The target, a cystatin domain-containing protein from Hibiscus syriacus: MAKAELTIIALSMLAMLFTAVNGQAAGGITAIDAKTSKEAEELGRFAVEEYNKKGNQLQFEQVVQAAQQDTNYFLRIEASDKGEKKTFNTVVQVQSGKKEMLSFT

The starting antibody Fv: VH: EVKLVESGGGLVKPGGSLKLSCTASGITLSDFSVSWVRQIPEKRLEWVASINKDGNTDYPDSVKGRFTISRDNVRNILYLQMSSLRSEDTALYYCARIVAFQYWGQGTLVTVSS VL: DIVMTQAAFSNPVTLGTSASISCRSTKSLLHLEGFNLLYWYLQKPGQSPQLLIYQNSIRASGVPDRFSSSGSGTDFTLRISRVEAEDVGVYYCAQNAQLPYTFGGGTKLEIK

The site spans the target's strands around Phe74, Arg76 and Val91, the loop carrying Asp70, and a flexible-looking stretch from Ala25 to Ile29. Numbering is sequential along each chain; antibody residues are marked VH or VL, and unmarked ones are the target's. Every structure and binding change here is computed, not measured. Each mutant is compared with the parent, the best design so far.

Would VH Ser33 to Val, VL Leu32 to Met and VL Ala97 to Leu be expected to raise or lower binding? The serine's backbone hydrogen-bonds to Asp70, the leucine lies against Gln65, Ala66, Phe74 and Arg76, and the alanine is peripheral.

Result: Raise it, most likely, and this becomes the parent. Valine keeps the backbone bond and adds packing on Ala26, Gly27 and Asp70, while methionine also reaches Ala67 and Leu75. Broader packing probably helps, though neither substitution is tested alone.

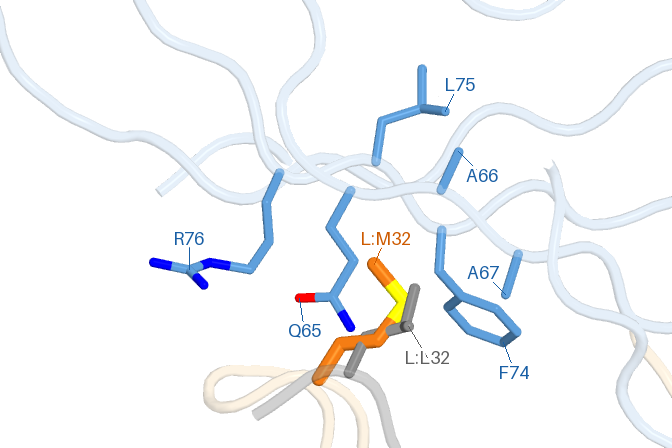
VL Leu32 to Met beside Gln65, Ala66, Phe74 and Arg76, with the old side chain gray, the new orange and the target blue. Only one of the repeated predictions is pictured each time, with dashes for its possible hydrogen bonds; a bond that most other predictions lack is treated as absent in the text.

What's the verdict on VH Asp31 to His, VH Phe101 to Asn and VL Glu33 to Asp? The first two only graze the target; the glutamate forms a salt bridge with Arg76.

Result: Unfavourable, with weaker predicted binding. Aspartate keeps the bridge and adds a backbone bond to Asn89, but VL Met32 loses Arg76. The shorter acid may disturb local packing.

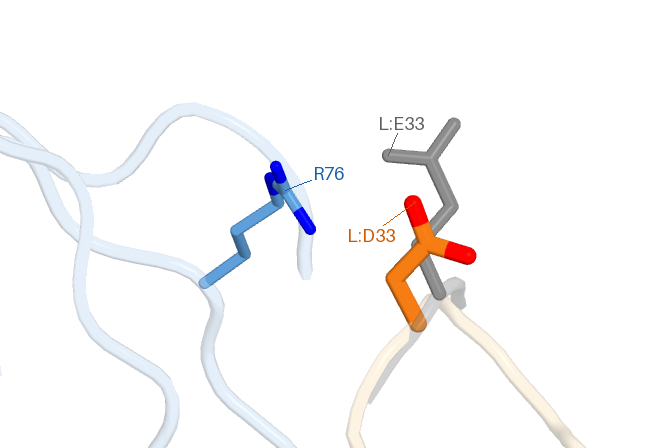
VL Glu33 to Asp, with Arg76.

Do VH Phe32 to Leu, VL Leu37 to Ile and VL Asn96 to Ser improve modelled recognition? The phenylalanine brushes Asp70 and Thr71, the leucine meets Ile29 and Phe74, and the asparagine's backbone bonds to Gln69.

Result: Yes, predicted recognition improves, and all three carry forward. The first two positions keep their contacts, while serine adds another hydrogen bond to Gln69. That may contribute, although contacts also shift elsewhere.

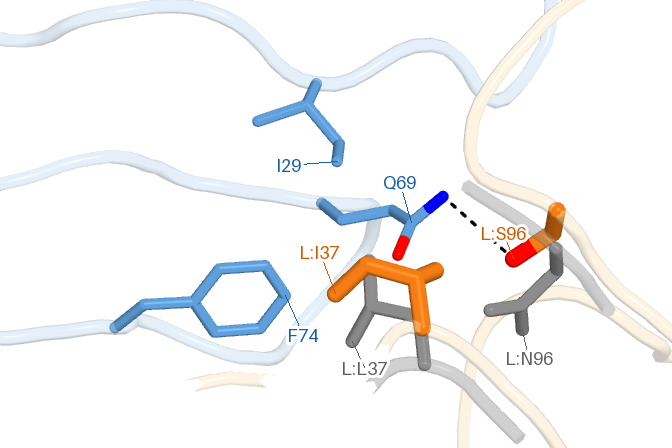
VL Leu37 to Ile and VL Asn96 to Ser, with Ile29, Gln69 and Phe74.

Do VH Phe101 to Leu, VL Glu33 to Leu and VL Leu97 to Phe leave predicted binding better or worse? The phenylalanine now rests on Leu102, the glutamate pairs with Arg76, and the leucine skims Ile29.

Result: Far worse, by prediction. VL Leu33 packs from Gln65 to Arg76, while VL Met32 loses Gln65, Ala66 and Phe74, and VH Leu101 shifts to Gln93 and Gln95. Nonpolar contact seems a poor trade for the salt bridge.

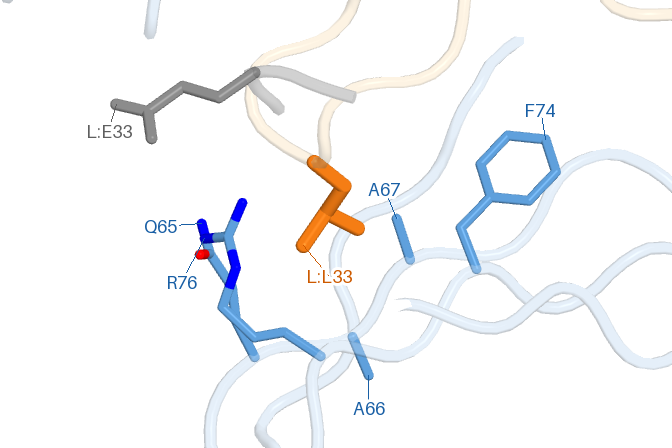
VL Glu33 to Leu near Gln65, Phe74 and Arg76, with the old binder laid onto the new pose.

Should we expect VL Ile37 to Phe, VL Leu99 to Tyr and VL Tyr101 to Glu to raise or lower binding? The isoleucine contacts Ile29 and Phe74, the leucine grazes Ala25, and the tyrosine bonds to the backbone from Ala26 to Gly28.

Result: Neither; binding would likely stay about the same, so the parent stands. Phenylalanine adds Gln69 and the new tyrosine meets Gly27, but glutamate makes no lasting contact. Gains and losses may cancel.

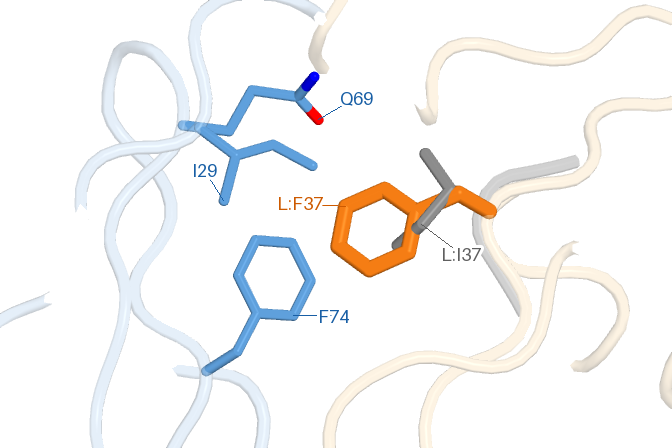
VL Ile37 to Phe, with Ile29, Gln69 and Phe74.

What's the verdict on VH Ile51 to Val, VL Phe35 to Tyr and VL Ile37 to Pro? VH Ile51 is marginal, VL Phe35 covers Phe74, Leu75 and Asn89 to Val91, and VL Ile37 touches Ile29 and Phe74.

Result: Unfavourable, with much weaker predicted binding. Tyrosine bonds to the backbones of Leu75 and Thr90, but proline loses Phe74 and scarcely reaches Ile29. Proline may also distort CDR-L1.

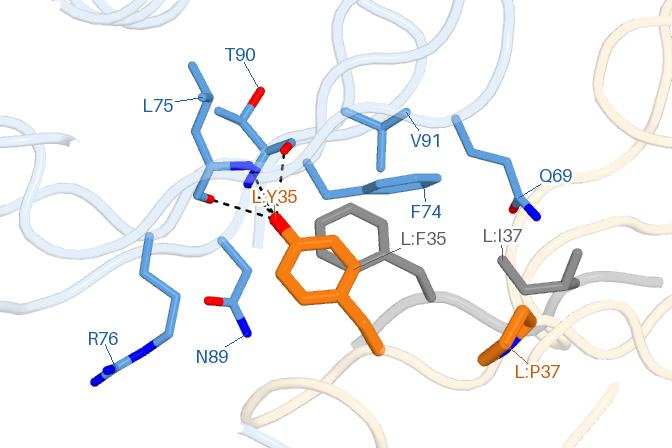
VL Phe35 to Tyr and VL Ile37 to Pro, with Gln69, Phe74, Leu75 and Thr90.

Do VH Ser50 to Trp, VL Phe35 to Tyr and VL Tyr54 to Asn improve modelled recognition? The serine touches Ala26, the phenylalanine covers the patch around Phe74, and the tyrosine hydrogen-bonds to Asn72.

Result: No, predicted recognition worsens sharply. Tryptophan meets Gln24 as its neighbours lose Ala26 and Gly27, and asparagine falls out of contact. VL Tyr35 again makes its backbone bonds, which may not repay the cost of burying a hydroxyl.

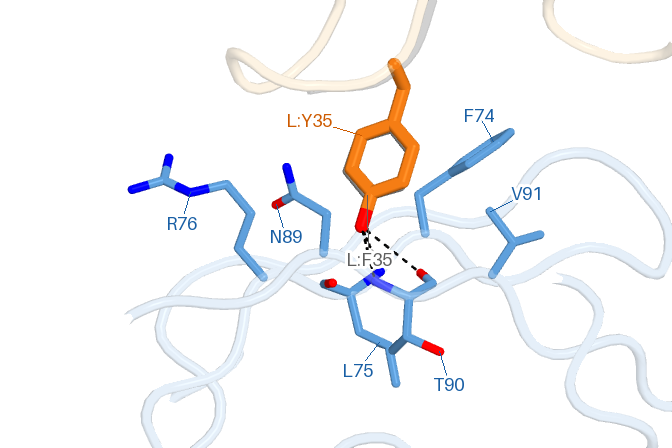
VL Phe35 to Tyr, with Phe74, Leu75, Thr90 and Val91.

Is predicted binding better or worse with VH Arg97 to Leu, VL Phe35 to Met and VL Tyr54 to Ile? The arginine pairs with Asp70 and bonds to Thr71, the phenylalanine spans Phe74 to Val91, and the tyrosine holds Asn72.

Result: Worse, in the model. Neither leucine nor isoleucine keeps a steady contact, and methionine misses Leu75 and Thr90. The lost charge pair and thinner packing are both plausible causes.

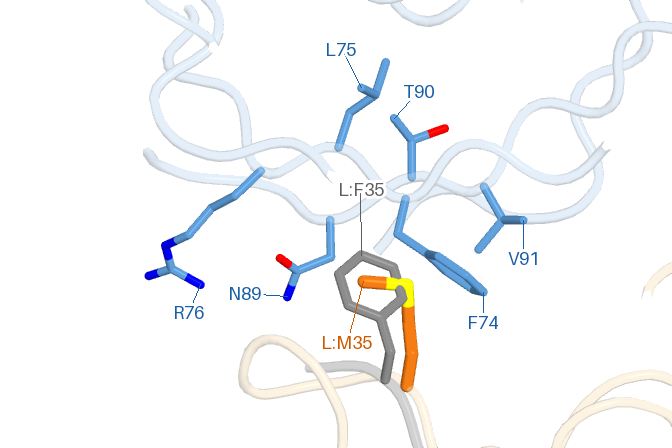
VL Phe35 to Met, with Phe74, Leu75, Thr90 and Val91.

Would VL Gly34 to Tyr, VL Tyr54 to Gly and VL Tyr101 to Phe be expected to raise or lower binding? The glycine lies near Asn89; the tyrosines bond to Asn72 and the Ala26 to Gly28 backbone, respectively.

Result: Neither; expect little change, and the parent stays. VL Tyr34 packs on Asn89 and bonds to Thr105, VL Gly54 loses contact, and VL Phe101 keeps only Gly27 packing. The old tyrosines' hydrogen bonds appear replaceable.

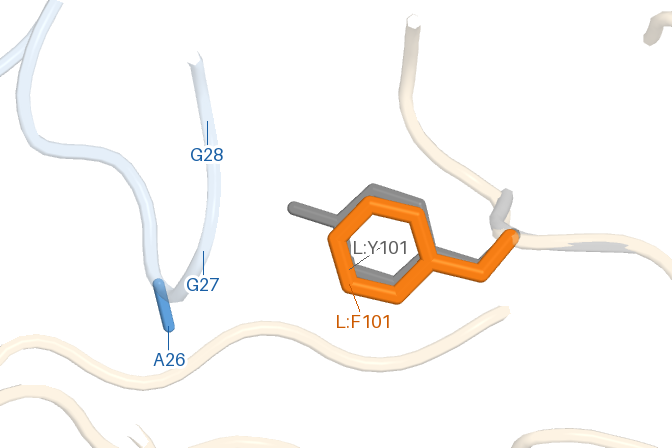
VL Tyr101 to Phe, with Ala26, Gly27 and Gly28.

What's the verdict on VH Ile98 to Gly, VL Ile37 to Tyr and VL Tyr39 to Gln? VH Ile98 has no regular partner, VL Ile37 meets Ile29 and Phe74, and VL Tyr39 brushes Gln69.

Result: Favourable: predicted binding improves, giving a new parent. VL Tyr37 adds Gln69, and VL Tyr54, VL Gln55 and VL Ile58 gain packing on Asn72, Phe74 and Val91. Phenylalanine reached Gln69 earlier without a net gain, so the two smaller side chains, which make little or no contact, may help the loops settle.

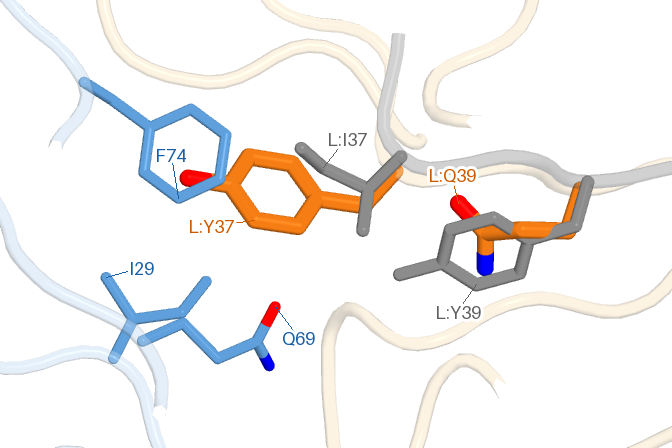
VL Ile37 to Tyr and VL Tyr39 to Gln, with Ile29, Gln69 and Phe74.

Do VH Asp58 to Leu, VL Ile58 to Lys and VL Tyr101 to Asn improve modelled recognition? The aspartate holds Ala25 and Ala26, the isoleucine covers Val91, Leu102 and Ser103, and the tyrosine bonds to Gly27's backbone.

Result: No, predicted recognition is far poorer. The complex cannot be modelled reliably, so contacts offer no explanation. A charge against Val91 and Leu102 is one chemical suspect.

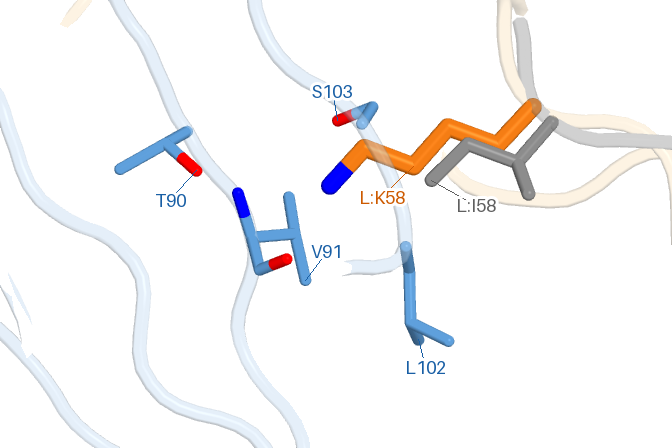
VL Ile58 to Lys near Val91, Leu102 and Ser103, with the mutant laid onto the parent's pose.

Do VH Val33 to Leu, VH Asp58 to Arg and VL Tyr37 to Phe leave predicted binding better or worse? The valine touches Gly27 and Asp70, the aspartate Ala25 and Ala26, and the tyrosine Ile29, Gln69 and Phe74.

Result: Neither; modelled binding looks about equal, and the parent remains. Leucine keeps only Asp70 packing and arginine disengages, while phenylalanine retains all three partners. The ring seems to matter more than its hydroxyl, and VH Asp58 looks dispensable.

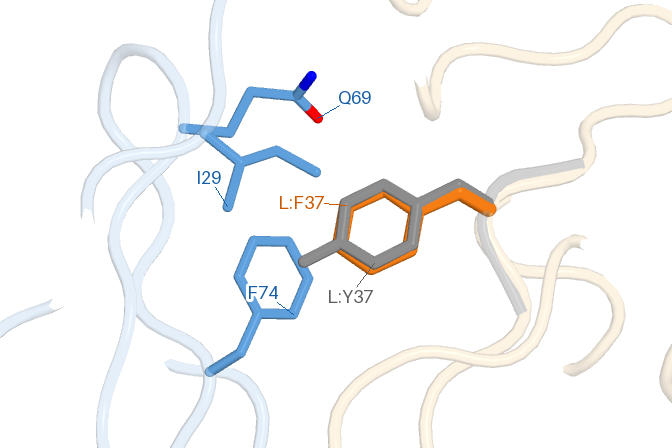
VL Tyr37 to Phe, with Ile29, Gln69 and Phe74.

Should VH Leu32 to Thr, VL Met32 to Thr and VL Ser96 to Met raise or lower predicted binding? The leucine skims Asp70 and Thr71, the methionine spans Gln65 to Ala67 and Arg76, and the serine's backbone bonds to Gln69.

Result: Lower it greatly, most likely. VL Met96 keeps the backbone bond, but VL Thr32 seems too short, only brushing Gln65. VH Thr32 bonds to Asp70, possibly displacing VH Arg97, which loses Asp70 and Thr71.

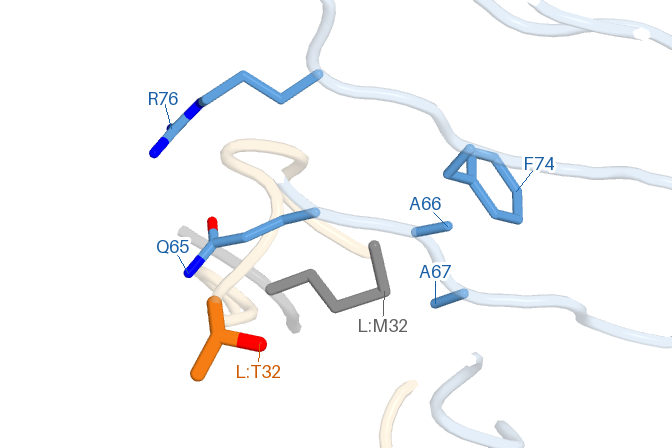
VL Met32 to Thr, with Gln65, Ala66, Ala67 and Arg76.

What's the verdict on VH Asp31 to Tyr, VH Leu32 to Lys and VL Phe35 to Met? Both VH residues lie lightly near Thr71, while the phenylalanine fills the patch around Phe74.

Result: Unfavourable, with far weaker predicted binding. Lysine presses on Asp70 and Thr71, VH Arg97 again loses both, and methionine misses Leu75 and Val91. Two anchors appear to weaken together.

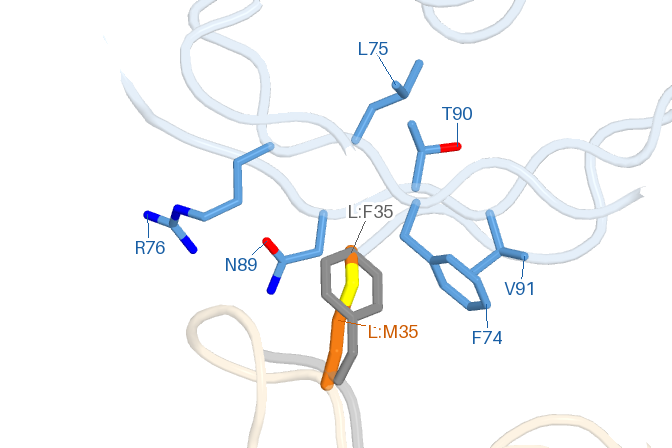
VL Phe35 to Met, with Phe74, Leu75, Asn89 and Val91.

Do VH Leu32 to Pro, VL Phe35 to Trp and VL Leu99 to Pro improve modelled recognition? The leucines graze the Asp70 loop and Ala25, respectively; the phenylalanine covers Phe74, Leu75 and Asn89 to Val91.

Result: No, predicted recognition worsens. Tryptophan trades Thr90 for Arg76, VL Pro99 loses contact, and VH Arg97 again releases Asp70 and Thr71. Threonine, lysine and proline at VH 32 all accompany that loss, suggesting leucine helps position the arginine.

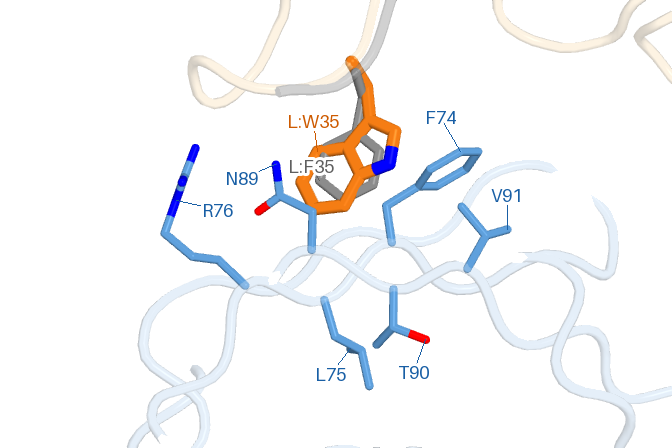
VL Phe35 to Trp, with Phe74, Arg76, Thr90 and Val91.

The best design is the mutant that introduced VH Gly98, VL Tyr37 and VL Gln39, and it is predicted to bind far better than the start: VH: EVKLVESGGGLVKPGGSLKLSCTASGITLSDLVVSWVRQIPEKRLEWVASINKDGNTDYPDSVKGRFTISRDNVRNILYLQMSSLRSEDTALYYCARGVAFQYWGQGTLVTVSS VL: DIVMTQAAFSNPVTLGTSASISCRSTKSLLHMEGFNYLQWYLQKPGQSPQLLIYQNSIRASGVPDRFSSSGSGTDFTLRISRVEAEDVGVYYCAQSLQLPYTFGGGTKLEIK

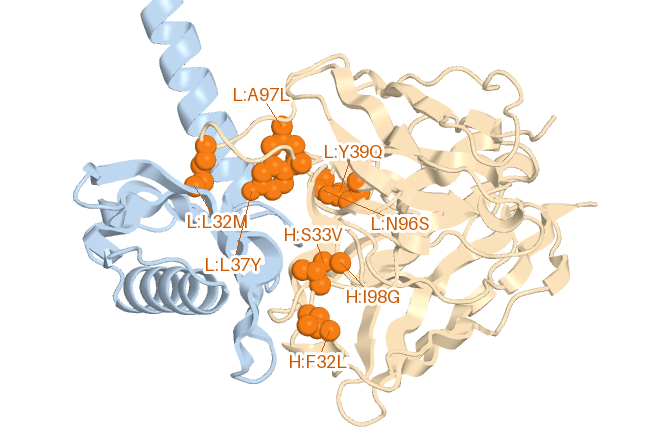
The final complex, target pale blue and binder pale orange, with side chains changed from the start as orange spheres.

So what does this target want? The predictions favor two charge pairs, VH Arg97 with Asp70 and VL Glu33 with Arg76, flanking a packed centre. There they favor phenylalanine at VL 35, an aromatic ring at VL 37, a long nonpolar chain at VL 32 and a hydrophobe at VL 58. Leucine at VH 32, valine at VH 33 and serine at VL 96 suit the region around Gln69 and Asp70, and small VH 98 is compatible with the best fit. VH 58, VL 54 and VL 101 look more forgiving.

The predictions disfavor breaking either salt bridge, replacing VL Phe35, shortening VL Met32, and placing proline at VL 37 or lysine at VL 58. Because substitutions always come in groups, each preference remains an inference.